# Mutating a nanobody against a SLAP domain-containing protein from Bacilli

Target sequence: MTQTLQFEAAWDKTIANKDREKIKQEFIRVKENLSKEEKIQFTTLGHAINHKGELLVTVLVHNTSNSDFTFHHDTIQYHANGELIAGHIFTIPRLVIEKETSIPWTFIFPKQQILKKEIPSNGVILINKTSISGGFPSSTTDR

Starting nanobody, numbered sequentially along the chain: DVQLVESGGGLVQPGGSLRLSCAASESIFSIKLMAWYRQGPGEQRELVAVIFPGDETGYADSVKGRFTISRDNAKNMVYLLMSNLRPEDTAVYYCNRNNEDPWGQGTQVTVSS

Here is the predicted structure of the unmutated complex.
Amino acid sequence: MTQTLQFEAAWDKTIANKDREKIKQEFIRVKENLSKEEKIQFTTLGHAINHKGELLVTVLVHNTSNSDFTFHHDTIQYHANGELIAGHIFTIPRLVIEKETSIPWTFIFPKQQILKKEIPSNGVILINKTSISGGFPSSTTDR
Amino acid sequence: DVQLVESGGGLVQPGGSLRLSCAASESIFSIKLMAWYRQGPGEQRELVAVIFPGDETGYADSVKGRFTISRDNAKNMVYLLMSNLRPEDTAVYYCNRNNEDPWGQGTQVTVSS
């Protein structure tokens, strides 16, 4: 497996050692089962609501492709118990996820983008979800 | 920039129905999500319903089962069909792409006996 774990610079400076080790163990646990068919995948690490009512969803972002990835007008959804909890369009130019690299990140959904008052555990992040089952665009948008 | 024009609001009795419309200045094909928000008197704007490019939808608990978001690609329109309206649904309703500027003028919905 060539997948590596990195930390974005600000994360790297501020993360507690306990949390860093926990993320490392989660990466080791999942890296052998990452799909080669999906370029960007997510492993949920947790969620929280801050004092502003914003939903913070912390994930490992897995770039299993052979090119760098940056979020640019990407639609991100958080689903739990079969329900859509929140959706938002993200552009994150400071986060460049190198090829074959996993990196922790927190998506912050504004209060006005949250549909549910109760937020179950074990939610998942989906990117650019479509209704087309089994179909993927043959042309890539990895540039 | 996308320009958005809301219409279809009005005064209705409790239990009544309205259909709101949102005309977008750009092709809806270029929009990754569209949503309806509402703002009642003295309240913060809140999300009511969302629709994604694949026609998956989501609803706030307060309106689920009563409101339906939809779109018509041929007409470049997004709709909110509101049924079984209650006084607490009284608000100015806005459509928006991602809770970002620019906002339209909104359309007033008033539910009163």
């Amino acid at each position: 497996m060539t997948q590596t774990l990195q930390f974005e610079a600000a994360w790297d400076k501020t993360i507690a050692n306990k949390d860093r080790e926990k993320i490392k163990q989660e990466f080791i646990r999942v890296k052998e089962n990452l799909s080669k068919e999906e370029k960007i995948q997510f492993t949920t690490l947790g969620h929280a609501i801050n004092h502003k009512g914003e939903l913070l969803v912390t994930v490992l972002v897995h770039n299993t492709s052979n090119s760098d990835f940056t979020f640019h007008h990407d639609t991100i959804q958080y689903h739990a118990n079969g329900e859509l909890i929140a959706g938002h369009i993200f552009t994150i130019p400071r986060l460049v996820i190198e090829k074959e690299t996993s990196i922790p990140w927190t998506f912050i959904f504004p209060k006005q983008q949250i549909l549910k008052k109760e937020i179950p555990s074990n939610g998942v992040i989906l990117i650019n979800k479509t209704s087309i089952s089994g179909g993927f665009p043959s042309s890539t948008t990895d540039r | 920039d996308v320009q958005l024009v809301e219409s279809g609001g009005g005064l209705v009795q409790p239990g009544g129905s309205l259909r709101l419309s949102c005309a977008a200045s750009e092709s809806i094909f270029s929009i990754k999500l569209m949503a309806w928000y509402r703002q009642g008197p003295g309240e913060q704007r809140e999300l009511v319903a969302v629709i994604f490019p694949g026609d998956e939808t989501g609803y706030a608990d307060s309106v689920k089962g009563r409101f339906t978001i939809s779109r018509d690609n041929a007409k470049n329109m997004v709709y909110l069909l509101m049924s079984n309206l209650r006084p607490e649904d009284t608000a100015v309703y806005y459509c928006n792409r991602n809770n970002e500027d620019p906002w339209g003028q909104g359309t007033q919905v008033t539910v009163s006996s």

All structures and binding changes described here were computed predictions rather than lab measurements.

## 1. N98L

The first mutant put leucine in place of N98 in the nanobody's CDR3. The asparagine had hydrogen-bonded to the target's H88 and Q113 and to the backbone of I89, while also resting against H88 and I89.

N98L scored below the starting design, which remained the current lead. The mutant could not be placed reliably on the target. Leucine is close to asparagine in size, but its side chain cannot form hydrogen bonds, so it probably left the target's polar groups without a partner.

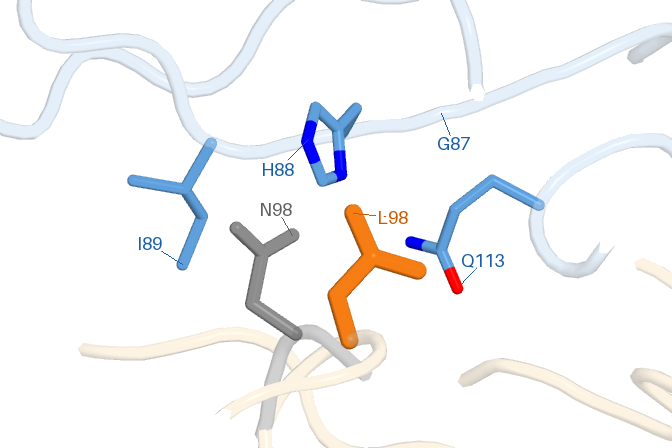
N98L laid onto the earlier design's pose, with the old side chain in gray, the new one in orange and target residues G87, H88, I89 and Q113 in blue. Dashes in these pictures mark polar contacts in a single prediction; a bond that most other predictions lack is treated as absent in the text.

## 2. N98T

Threonine was tried at the same position, replacing the amide that linked the nanobody to the target's H88, I89 and Q113.

This mutant also scored below the current lead, and its binding mode was uncertain. Threonine can hydrogen-bond, but it is shorter and branches next to the backbone. Polarity alone was apparently insufficient, and the site likely needed asparagine's reach and its pairing of a donor with an acceptor.

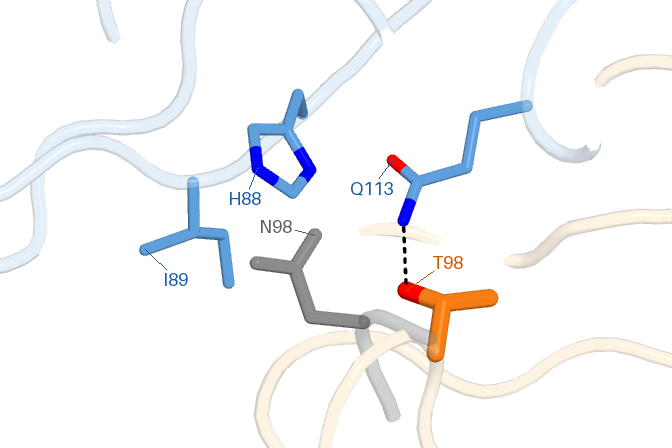
N98T shown with target residues H88, I89 and Q113.

## 3. N99S

The next CDR3 residue, N99, lay against the target's Q112 and Q113 and was changed to serine.

The mutant scored about level with the current lead and was not kept. S99 gave up the packing but made a hydrogen bond to the target's Q113. The two effects may have cancelled, or this position may simply have mattered less than its neighbor.

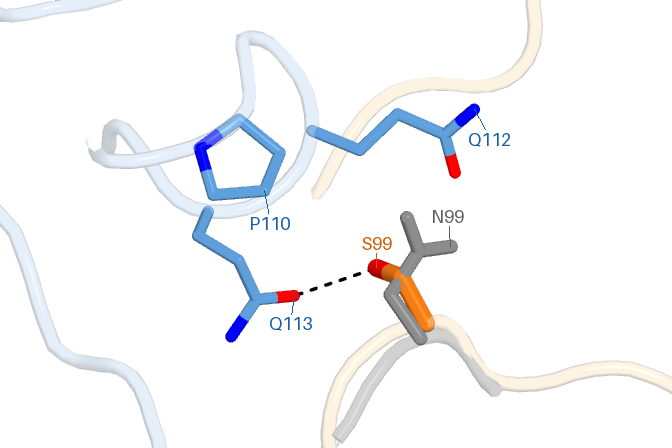
N99S shown with target residues P110, Q112 and Q113.

## 4. L33P

In CDR1, L33 sat against the target's H88 and I89, the same pair that the nanobody's N98 contacted. Here it became proline.

L33P scored below the current lead, and no dependable pose emerged. Proline has less hydrophobic reach than leucine, lacks a backbone NH and restricts the chain's shape. Either lost packing or a distortion at the end of CDR1 could have been responsible.

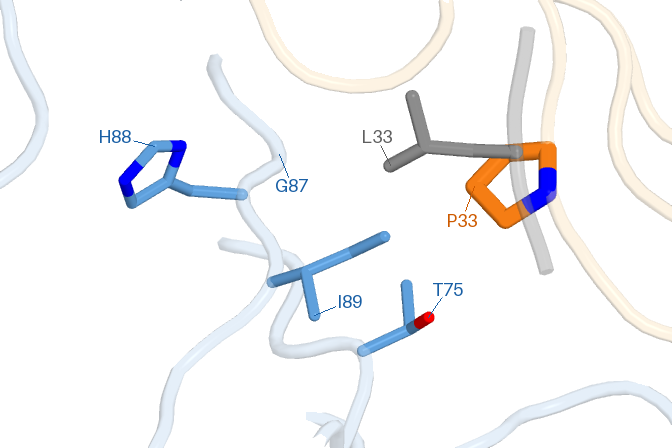
L33P shown with target residues T75, G87, H88 and I89.

## 5. M34L

This mutant swapped the nanobody's M34, a CDR1 residue with no consistent target contact, for leucine.

It scored far above the starting design and became the current lead. L34 made no steady contact either, and the only addition was a hydrogen bond from framework residue Q44 to the target's K111. The contacts did little to explain so large a gain. Position 34 usually points into a nanobody's core, so leucine may have helped settle the neighboring binding residues, K32 and L33.

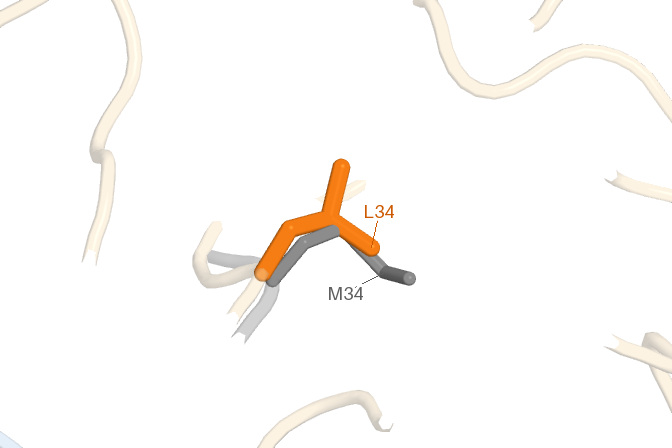
M34L, with no target residue close enough to be drawn.

## 6. F52L

With M34L carried forward, F52 in CDR2 was changed to leucine. Its ring had covered the target's T75, Q77 and L84.

The result scored below the current lead. L52 still reached Q77 and L84 but no longer T75. Elsewhere, the nanobody's E56 lost its hydrogen bond to the target's Q77 and its packing against K129, and the bond from Q44 to the target's K111 disappeared. New contacts from L33 to the target's G87 and from L47 to its Q112 did not compensate. The broad ring probably both covered the strand surface and helped hold CDR2 in position.

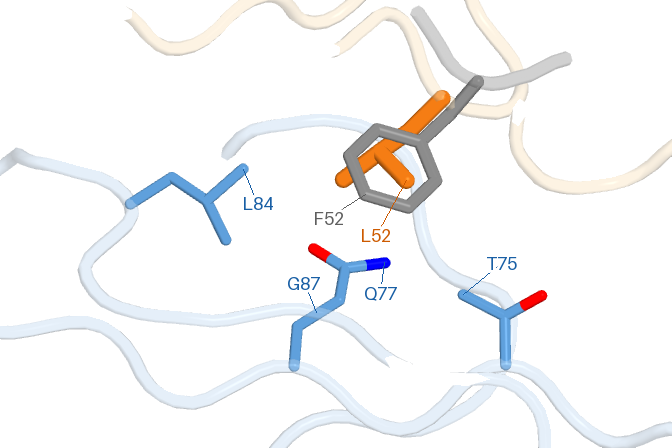
F52L shown with target residues T75, Q77, L84 and G87.

## 7. E56Y and G58Q

Two CDR2 mutations came together, E56Y and G58Q. E56 had hydrogen-bonded to the target's Q77 and both packed against and formed a salt bridge with its K129. G58 had only grazed the target's L84 and L115.

The double mutant scored far below the current lead and had no trustworthy pose. Tyrosine removed the negative charge opposite the target's lysine, while glutamine added bulk where there may have been little room. Either could have done the damage, and this mutant could not separate them.

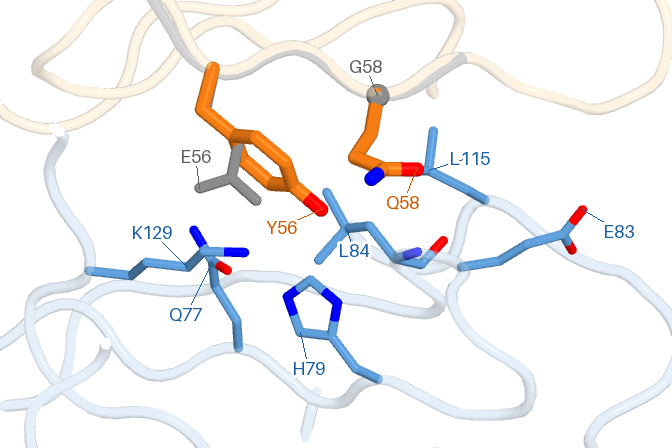
E56Y and G58Q laid onto the earlier design's pose, with target residues Q77, H79, E83, L84, L115 and K129.

## 8. N98F

Phenylalanine now replaced the nanobody's N98, which still bonded to the target's H88, Q113 and I89 backbone.

N98F scored far below the current lead, again without a clear binding mode. The ring could not supply those hydrogen bonds and may have crowded the site as well. Taken with leucine and threonine, it suggested that this position depended on a compact amide with the right geometry.

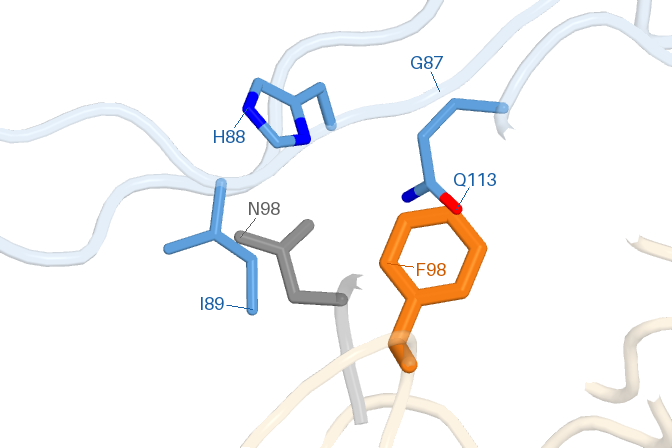
N98F shown with target residues G87, H88, I89 and Q113.

## 9. K32H

K32 in CDR1 leaned on the target's H73 and hydrogen-bonded to its backbone. It was mutated to histidine.

The mutant scored roughly even with the current lead, which stayed in place. H32 only brushed the target's H73, T75 and I89, and the hydrogen bond was gone. Since that loss made little difference, the lysine's contacts were probably a minor part of the interface.

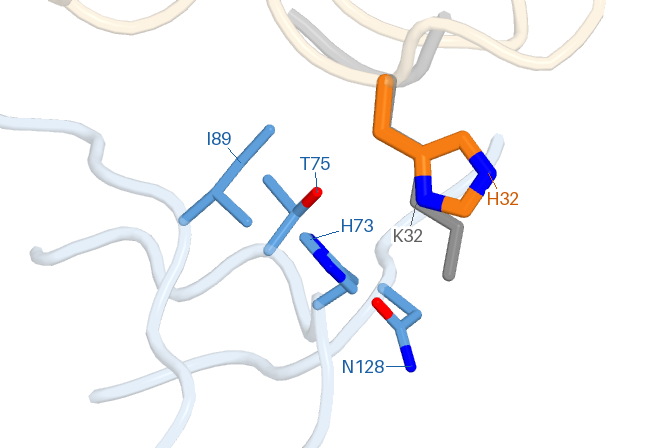
K32H shown with target residues H73, T75, I89 and N128.

## 10. G54Y and Y59R

This mutant combined G54Y and Y59R in CDR2. G54 had made only glancing contact with the target's T130 and S131, and Y59 had used its backbone to hydrogen-bond to the target's K116.

Together they scored about the same as the current lead, and neither was carried forward. Y54 settled against the target's T130, whereas R59 lost the hydrogen bond and only skimmed L115 and K116. A gain at one site may have offset a loss at the other, though both mutations could equally have been neutral.

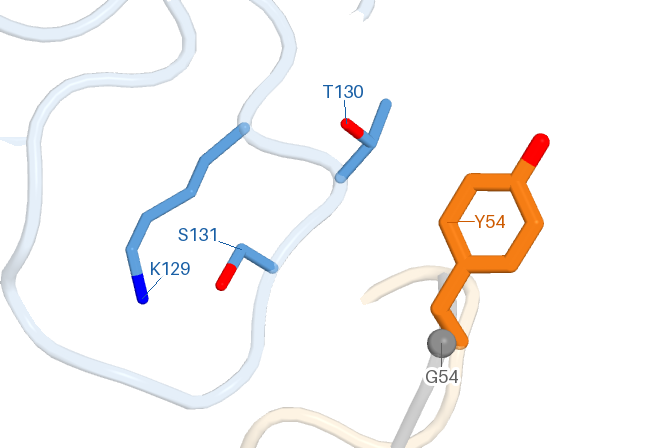
G54Y shown with target residues K129, T130 and S131.

## 11. G54N

The nanobody's G54, with its faint contact to the target's T130 and S131, was next changed on its own to asparagine.

G54N scored above the current lead and took its place, joining M34L. N54 packed against the target's T130, and the gain came despite the loss of the bond between the nanobody's Q44 and the target's K111. Asparagine tolerates many of the turn conformations that glycine adopts, so it plausibly added contact with this polar target loop while preserving the shape of CDR2.

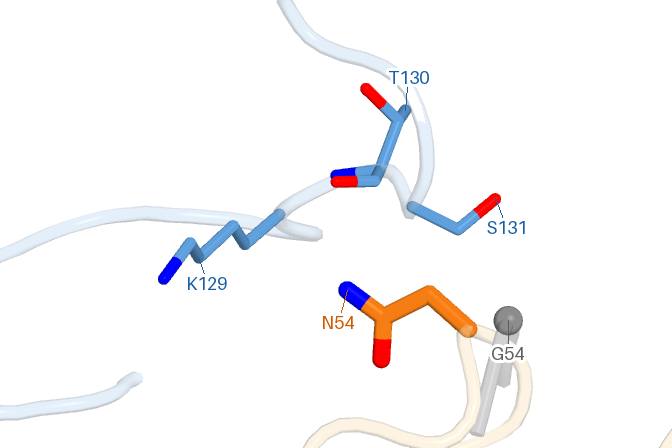
G54N shown with target residues K129, T130 and S131.

## 12. G58S

Serine replaced G58 in CDR2, where the glycine had been in marginal contact with the target's L84 and L115.

Small as the change was, the mutant scored far below the current lead and could not be positioned with confidence. Glycine's sparse contacts may have concealed a tight fit against the two leucines, or the backbone may have needed its flexibility. The result also suggested that G58Q could have been enough to spoil mutant 7.

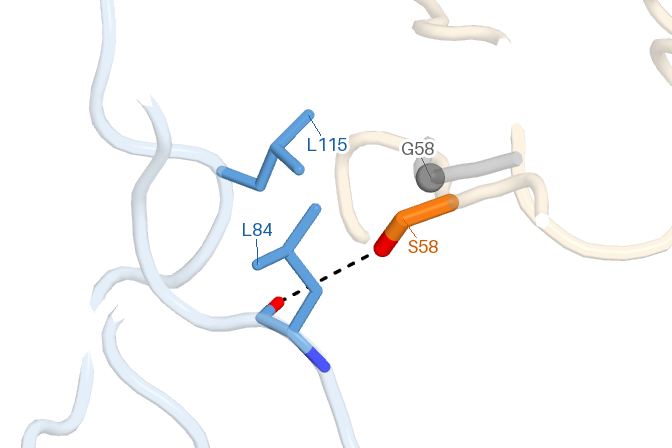
G58S shown with target residues L84 and L115.

## 13. F52V

Valine was substituted for the nanobody's F52, whose ring spanned the target's T75, Q77 and L84.

It scored below the current lead. V52 kept T75 and Q77 but lost L84. The nanobody's K32 gained a backbone hydrogen bond to the target's T75, and L47 picked up the target's Q112 and I114. As with F52L, however, E56 lost its bond to Q77 and its packing on K129. Neither smaller side chain covered the whole patch, which supported the idea that the ring both filled it and braced CDR2.

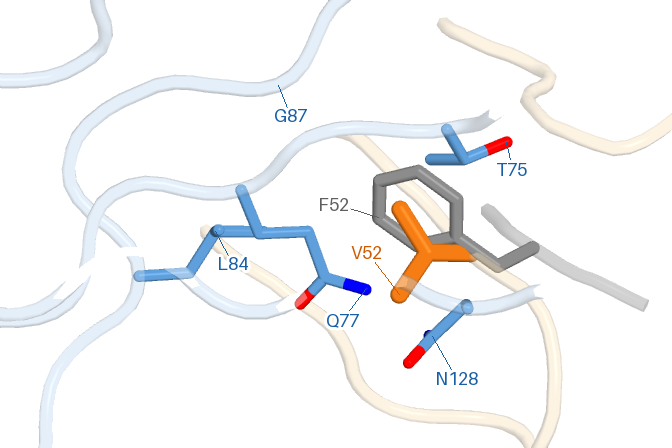
F52V shown with target residues T75, Q77, L84, G87 and N128.

## 14. F29A and P53I

This mutant paired F29A in CDR1 with P53I in CDR2. Neither original residue had touched the target consistently.

The pair scored above the current lead and was carried forward with M34L and G54N. A29 and I53 also stayed out of steady contact, but the nanobody's F52 extended its packing to the target's G87. A subtle adjustment of the loops may have seated the ring better. Neither mutation was tested alone, so the gain could not be assigned to one of them.

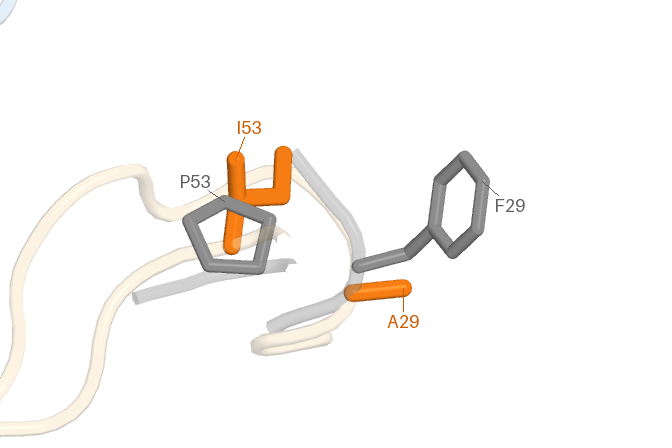
P53I and F29A, with no target residue close enough to be drawn.

## 15. L33Q and E56W

L33Q in CDR1 was combined with E56W in CDR2. L33 had rested on the target's H88 and I89. E56 had bonded to the target's Q77, packed against K129 and I132, and formed the salt bridge with K129.

This mutant scored far below the current lead, with no reliable pose, and was dropped. Glutamine put a polar group on a partly hydrophobic patch, and tryptophan replaced a charged partner with a bulky ring. Both were plausible causes, but their shares remained unknown.

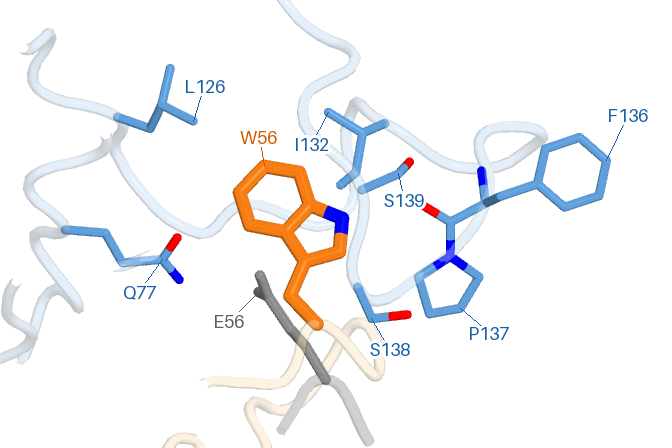
E56W shown with target residues Q77, L126, I132, F136, P137, S138 and S139.

## The final design and what the target wants

The best design was mutant 14, carrying F29A, M34L, P53I and G54N: DVQLVESGGGLVQPGGSLRLSCAASESIASIKLLAWYRQGPGEQRELVAVIFINDETGYADSVKGRFTISRDNAKNMVYLLMSNLRPEDTAVYYCNRNNEDPWGQGTQVTVSS

It scored far above the starting nanobody and had a confidently predicted interface. In that model, N54 also hydrogen-bonded to the backbone of the target's K129, and the bond from Q44 to the target's K111 was back.

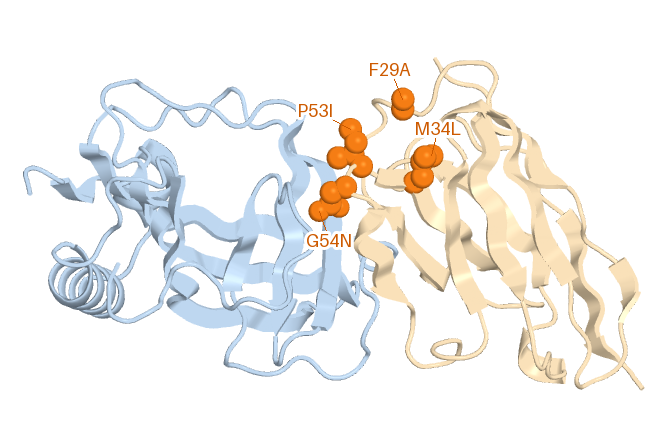
The final complex, with the target in pale blue, the nanobody in pale orange and the side chains that differ from the start as orange spheres.

The predictions most clearly favored keeping three nanobody residues: asparagine at 98 to bond with the target's H88, I89 and Q113, phenylalanine at 52 to cover its T75, Q77, L84 and G87, and glycine at 58 beside its L84 and L115. They also supported leucine at 33 against the target's H88 and I89. Glutamate at 56 suited the target's Q77 and K129, although it was never mutated alone.

The framework contributed too, with Y37 and L47 against the target's Q112 to L115 stretch, and salt bridges from D61 and K64 to the target's K116 and E83. Those positions went untested, while 32 and 99 each tolerated the one substitution tried.

The predicted gains came from a small polar side chain at 54, next to the target's T130, and from residues outside direct contact: leucine at 34, and alanine at 29 together with isoleucine at 53. The predictions argued against replacing the amide at 98, shrinking the ring at 52, adding a side chain at 58, putting proline at 33 and, less certainly, trading the charge at 56 for an aromatic ring.